Scientist: The target is an Fe2OG dioxygenase domain-containing protein from Symbiodinium.

Target sequence: MRAVCGLQAKTRRGELRSTVGASWTTTFLHTNGEFQKREPELVSRIRALAAKVNCEEGWSMPVEEGNLRCIEHHEYLNGGGLADHHHRDTGSLVTIDLMLSEASSGGEFCTLEADGLLREHDFHRGDAIVFPSHKPHSVGQITSGRRSVLIVEIWPGLPRSCAHRCVGDPEAACDFGVMDSARENMRYLFAR

Starting minibinder: MKKRYDGDSSFEDLIAYLDDILSDLESGGGGDFIIRNPYDVDFDDDDFDLYDYLDRDDDYDPDSPAFRRAISRMPVTYVRPRR

Folding the sequences together gives this model.
């Protein structure tokens, strides 16, 4: 299945919506450093949350030395979801997932556990879920309503402000970030 | 906290909502972590280093004991408001 393209471009100041595909939208709020420049204290508070959990859980990830990889707003509409149960935020150290708005039905946050089974989590509006980024996770299909989360990833690479979730060389500047067109950003949206 | 955040909300509304959420997490439940990893495989090795394991390239094998051990060291940690 091919994902119907939602515009995953930098967001104008004061707008949270991009052009949406049939079932989901991602807005890369970190684009051109806009979120970081406008709300540096919010970024610092989210990073502090990740560092606190990393320390208290004993993961020993180098989170304080890590840099912002992305700040993503995800909105799932009816029929949307993340069906790949082996999905991981590969390349990142820690992921912070903030529940902003729950679907009326569907949209369960799930993880693949050591016994090979999927577990649904009790993840409600106002909660944060923090996990090592390589934990396999997924989102059940939305059957009613809208599901919105904020995703922040901390990684060992250079800080990012590109108009996508960068998968490039962590030690090199990303060349994608110099292309502001919606068309260039769409190369990272793929049908399944 | 704002009653509602949805797809029609502005960037400023998102920021206000995030401020409310983070304030609640910081003040009411800042130390209340809930670890959800009830399905651990039996482990006998205290020197397993999660970061060193994850730093290795090409070591993803979902059927391996090492992968199962890594999974058990990656709990989903909840940070919740005091309520």
């Amino acid at each position: 299945m091919r994902a119907v393209c939602g515009l995953q471009a930098k967001t104008r100041r004061g707008e949270l919506r991009s052009t949406v595909g049939a079932s989901w939208t991602t807005t890369f709020l970190h684009t051109n450093g806009e979120f970081q420049k406008r709300e540096p204290e919010l970024v610092s508070r989210i990073r502090a949350l990740a560092a606190k959990v990393n320390c208290e859980e004993g993961w020993s990830m180098p989170v304080e030395e890590g840099n912002l990889r992305c700040i993503e707003h995800h909105e799932y509409l009816n029929g949307g979801g993340l069906a790949d149960h082996h999905h991981r935020d590969t390349g990142s150290l820690v992921t912070i997932d903030l529940m902003l708005s729950e679907a009326s039905s569907g949209g369960e946050f799930c993880t693949l556990e050591a016994d090979g089974l999927l577990r649904e989590h009790d993840f409600h509006r106002g909660d944060a879920i923090v996990f090592p980024s390589h934990k396999p996770h997924s989102v059940g299909q939305i059957t009613s309503g809208r599901r919105s989360v904020l995703i922040v990833e901390i990684w060992p690479g250079l800080p990012r402000s590109c108009a996508h979730r960068c998968v490039g060389d962590p030690e090199a500047a990303c060349d994608f970030g110099v292309m502001d067109s919606a068309r260039e950003n769409m190369r990272y949206l793929f049908a399944r | 906290m704002k009653k509602r955040y949805d797809g029609d909300s502005s960037f400023e509304d998102l920021i206000a909502y995030l401020d409310d959420i983070l304030s609640d997490l910081e003040s009411g439940g800042g130390g209340d972590f809930i670890i959800r990893n009830p399905y651990d495989v039996d482990f006998d090795d205290d020197d397993f280093d999660l970061y060193d394991y994850l730093d290795r390239d090409d070591d993803y094998d979902p059927d391996s004991p090492a992968f199962r051990r890594a999974i058990s060291r990656m709990p989903v940690t909840y940070v919740r408001p005091r309520r």

Colleague: All structures and outcomes here come from computational prediction, and none has been confirmed by experiment.

Scientist: What does S10A do in the binder's opening loop?

Colleague: It is predicted to be neutral. The serine has no stable contact, and alanine only grazes target A3, so the starting sequence remains the working design.

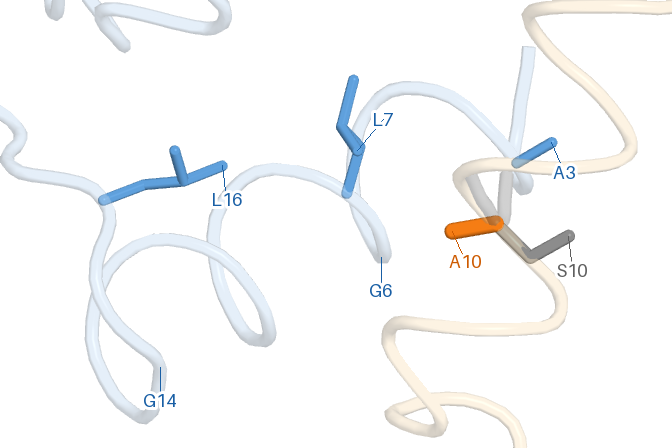
S10A near target A3, G6 and L7, with the old side chain gray, the new one orange and target residues blue. Each close-up shows one of several predicted models, with close polar atoms joined by dashes; the discussion ignores those that don't recur across predictions.

Scientist: And S10I+R68D, which also reaches into the third helix?

Colleague: That is expected to hurt, and we drop it. Beforehand, binder S10 is free and R68 just brushes target A114. Afterwards the binder cannot be placed reliably, so contacts offer no explanation.

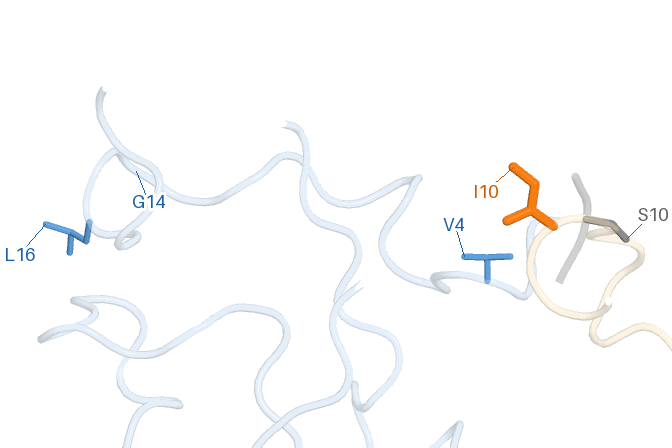
S10I with target V4, G14 and L16.

Scientist: What about Y60K, in a loop?

Colleague: It scores level with the working design and is not kept. The tyrosine hydrogen-bonds to target H86 and rests against R88, while lysine makes no lasting contact. Those interactions seem dispensable here.

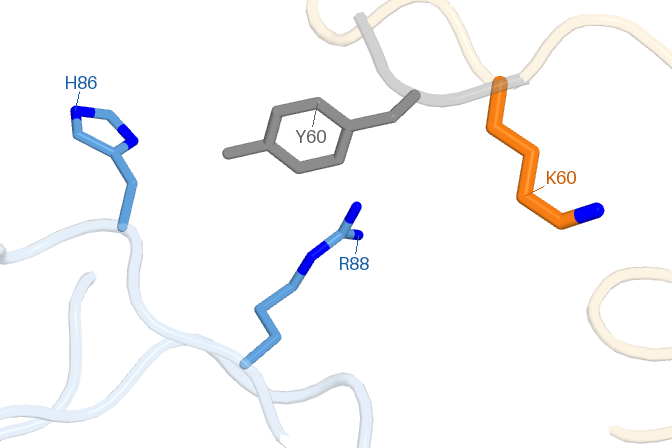
Y60K with target H86 and R88.

Scientist: G31E puts a charge in the glycine-rich loop. How does it fare?

Colleague: The prediction is neutral, so glycine stays. Neither residue engages the target steadily, which probably explains the tolerance.

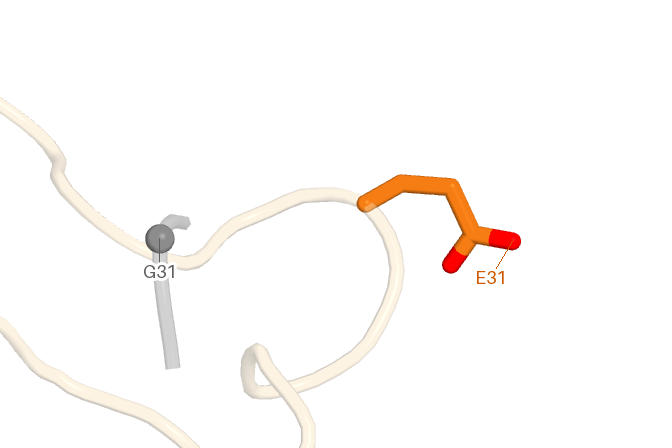
G31E, with the old binder overlaid on the new pose and no target residue close enough to draw.

Scientist: How about S9D+Y17F, in and just before the first helix?

Colleague: It scores about the same and is set aside. Binder position 9 stays off the target. Phenylalanine at 17 gives up hydrogen bonds to target R125 and the L100 backbone but still lies against both residues, suggesting that the ring matters more than the hydroxyl.

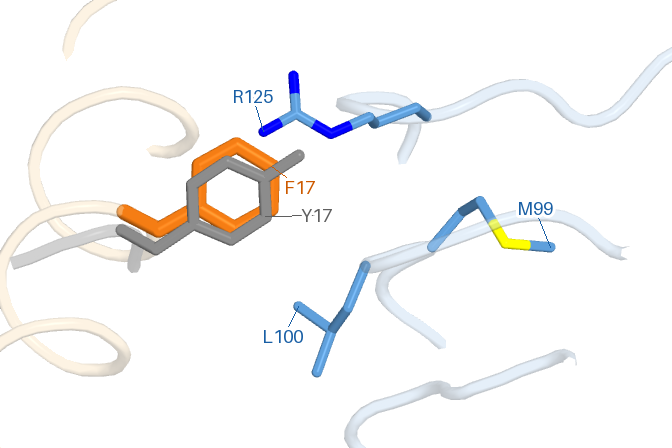
Y17F with target M99, L100 and R125.

Scientist: What happens with L22R+F33W?

Colleague: It scores far below the working design and is discarded. Binder L22, in the first helix, nestles against target R45 and I46, and loop residue F33 meets target K52. The new complex is too uncertain to read. Arginine beside target R45 could cause repulsion, but the bulkier tryptophan may contribute too.

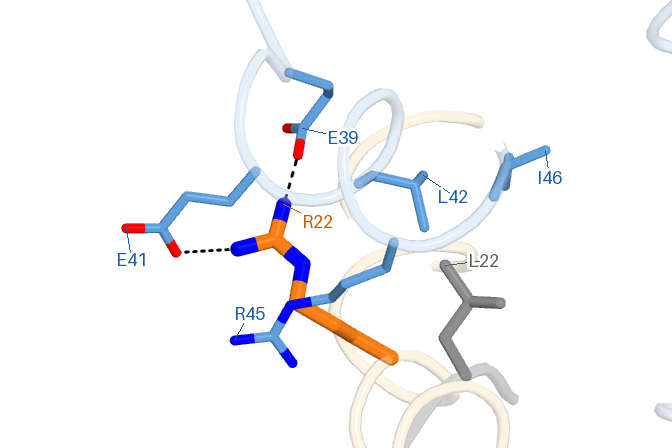
L22R with target L42, R45 and I46.

Scientist: And L50V+Y51L, in the second helix?

Colleague: This pair is expected to help, and becomes the working design. Binder L50 only skims target W59 and P132, whereas valine reaches F190. Position 51 trades target M61, P62 and L93 for R183, R187 and F190, and binder D52 gains a salt bridge to target R183. The smaller hydrophobic side chains may let this helix settle against the target's C-terminal helix, though their effects cannot be separated.

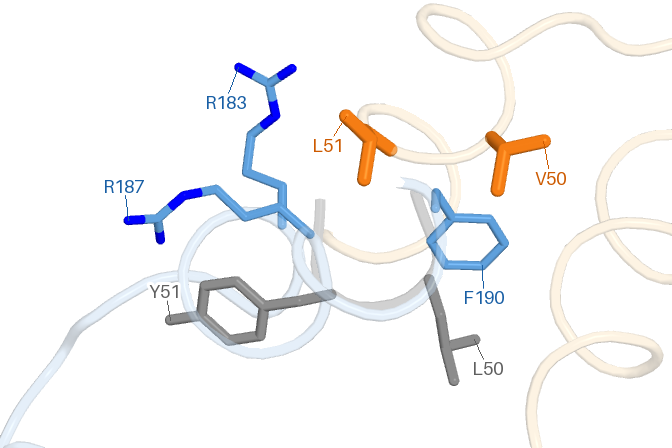
L50V+Y51L with target R183, R187 and F190, the old binder overlaid on the new pose.

Scientist: What does I21L+L25N do to the first helix?

Colleague: It is predicted to be strongly deleterious, so we leave it. Leucine at 21 keeps target G126 and adds L100. Binder L25 lightly touches target L49, L98, G126 and A128, but asparagine retains only G126. The pose shifts, and binder L22 leaves target R45. A polar amide may suit this nonpolar patch poorly.

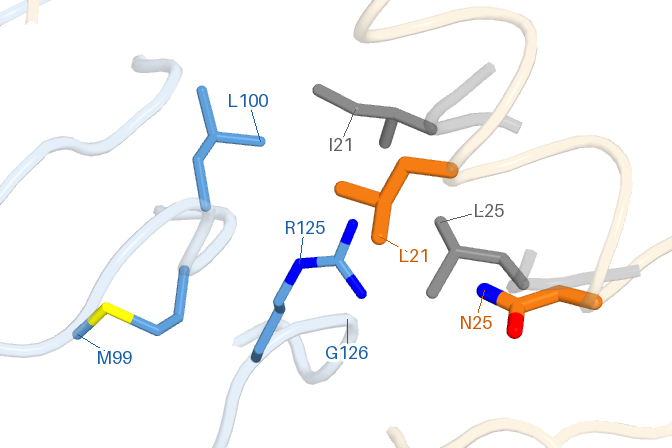
I21L+L25N with target L100, R125 and G126, the old binder overlaid on the new pose.

Scientist: How does T77I do, in the second strand?

Colleague: It scores on a par with the working design and is not adopted. Isoleucine loses the hydrogen bond to target E57, still touches V53 and E57, and adds W59. Backbone pairing with target V130 survives, as one might expect with both residues being beta-branched and suited to strands.

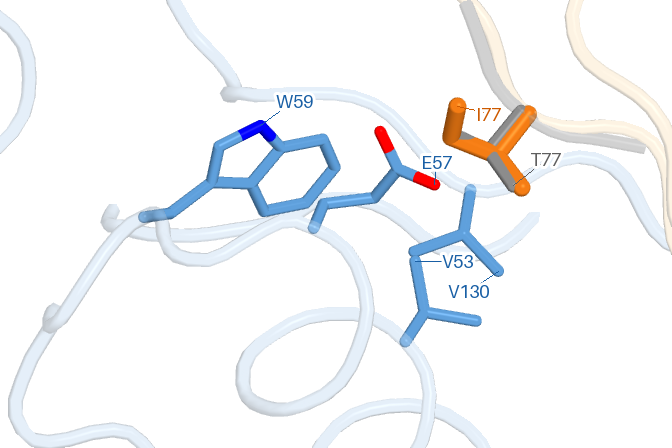
T77I with target V53, E57, W59 and V130.

Scientist: What about L25A+E26Y, in the first helix?

Colleague: That is expected to hurt badly and is rejected. Alanine loses the leucine's light contacts. Tyrosine lies against target R45 and L49 and hydrogen-bonds to the R45 backbone, but cannot replace the glutamate's salt bridge to that arginine. Either loss could matter, although both large drops involving binder L25 hint that it is more important than it looks.

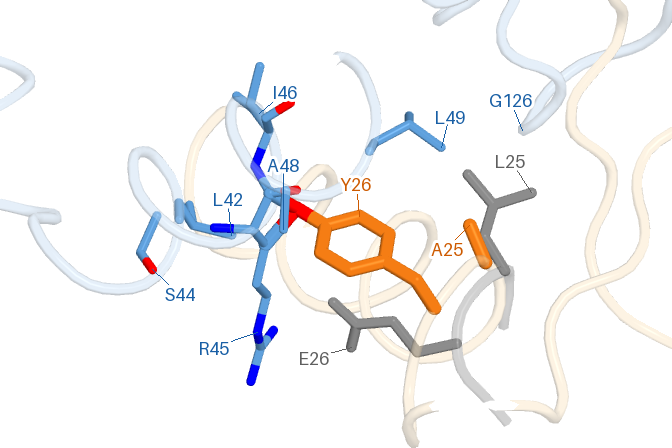
L25A+E26Y with target R45, L49 and G126.

Scientist: And R68Y, in the third helix?

Colleague: It scores below the working design, so arginine stays. Instead of grazing target A114, the new side chain hydrogen-bonds to H86 and contacts R88 and P136. However, the pose shifts, and binder L51 and D52 lose target R183. The local gains apparently fail to compensate for the wider rearrangement.

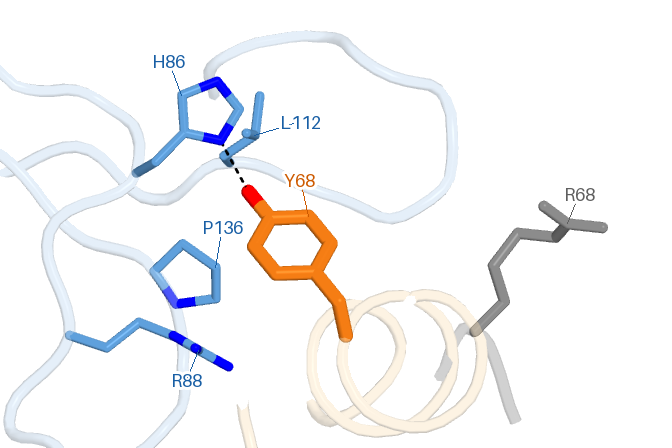
R68Y with target H86, R88 and P136, the old binder overlaid on the new pose.

Scientist: What comes of two loop changes, Y60L+M74L?

Colleague: The design scores far lower and is dropped. Position 60 loses target H86, R88 and P136. Binder M74 fits among target P132, H134, K135, M186 and L189, while leucine keeps only P132 and a backbone hydrogen bond to K135. The pose also moves. Since Y60K is tolerated in the starting design, losing methionine's flexible reach is the likelier cause, though it is not tested alone.

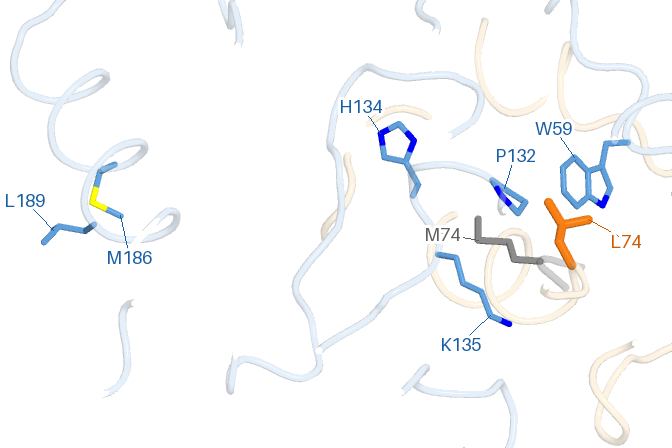
M74L with target P132, H134, K135, M186 and L189.

Scientist: How about Y5F+F11K, near the binder's N-terminus?

Colleague: It is predicted to be deleterious and is not carried forward. Loop position 5 keeps target H73 and L100. In the first helix, binder F11 contacts target V4, C5 and F35, while lysine merely brushes V4. Losing an aromatic ring from that hydrophobic surface is the plausible cost.

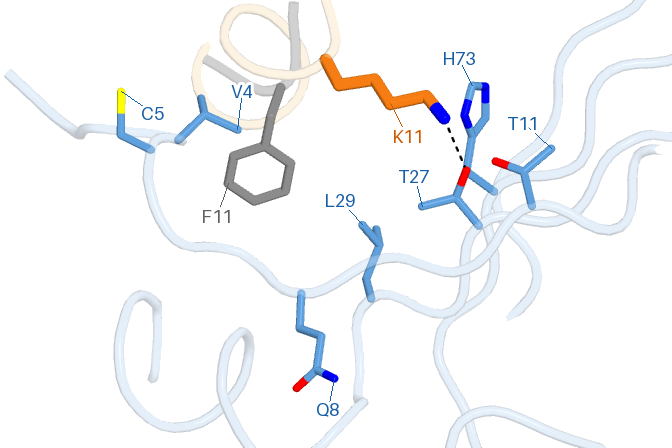
F11K with target V4, C5 and L29.

Scientist: And P62E, in the loop before the third helix?

Colleague: It is predicted to be beneficial and becomes the working design. Proline hardly reaches target G116, whereas glutamate forms a salt bridge with R88, despite sitting near the like-charged D180. That bridge may drive the gain, but the whole pose shifts. Binder L51 and D52 again lose target R183, so that loss alone need not be harmful.

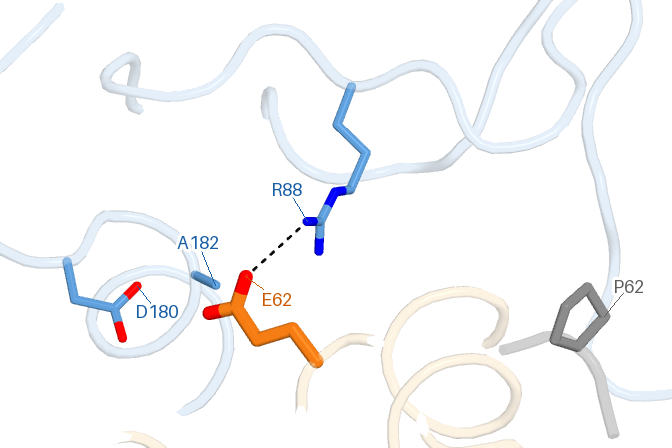
P62E with target R88, D180 and A182, the old binder overlaid on the new pose.

Scientist: What does M1L+F11Y do?

Colleague: It scores above the working design and replaces it. Neither residue at binder position 1 has a steady contact. Tyrosine at 11 loses target L7 and L29, but holds on to F35 and R38 and adds a hydrogen bond to E39. Keeping the ring while adding a hydroxyl probably helps, although M1L cannot be ruled out.

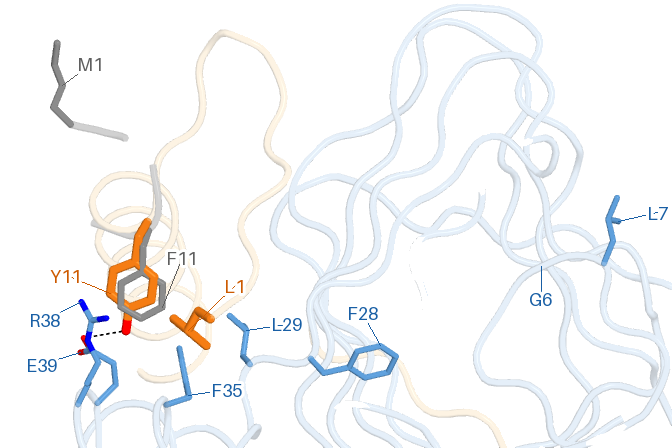
M1L+F11Y with target F35, R38 and E39.

Scientist: Which design is best overall?

Colleague: The one carrying M1L+F11Y+L50V+Y51L+P62E. It scores far above the start, and its interface is predicted with confidence.

Its sequence: LKKRYDGDSSYEDLIAYLDDILSDLESGGGGDFIIRNPYDVDFDDDDFDVLDYLDRDDDYDEDSPAFRRAISRMPVTYVRPRR

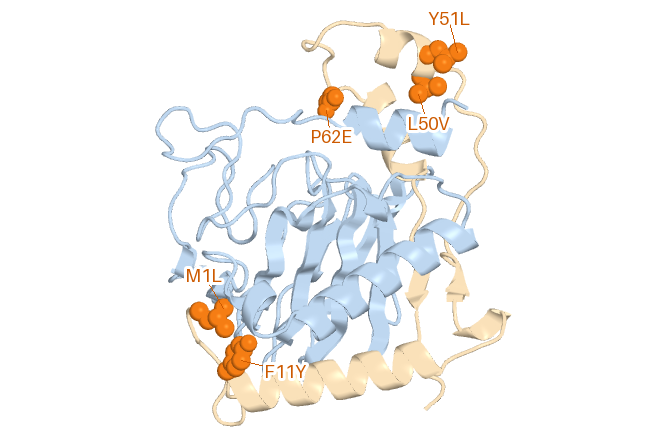
The final complex, with the target pale blue, the binder pale orange and side chains that differ from the start as orange spheres.

Scientist: So what does this target want from a binder?

Colleague: The predictions favor a first helix with aromatic rings at 11 and 17, against target F35 and L100, and hydrophobic side chains at 15, 18, 21, 22 and 25. Acidic binder residues D19 and E26 pair with target R45, and E62 with target R88.

Further along, they favor valine and leucine together at binder 50 and 51, with V50 on target F190, and a flexible methionine at 74 between target P132 and M186. Binder T77 and V79 pair through their backbones with target V130 and A128, and R80 forms a salt bridge to target D127.

They disfavor tyrosine at binder position 68. From paired changes, and so less certainly, they also argue against positive charge at 11 or 22, small or polar residues at 25, losing the acid at 26, aspartate at 68 and leucine at 74.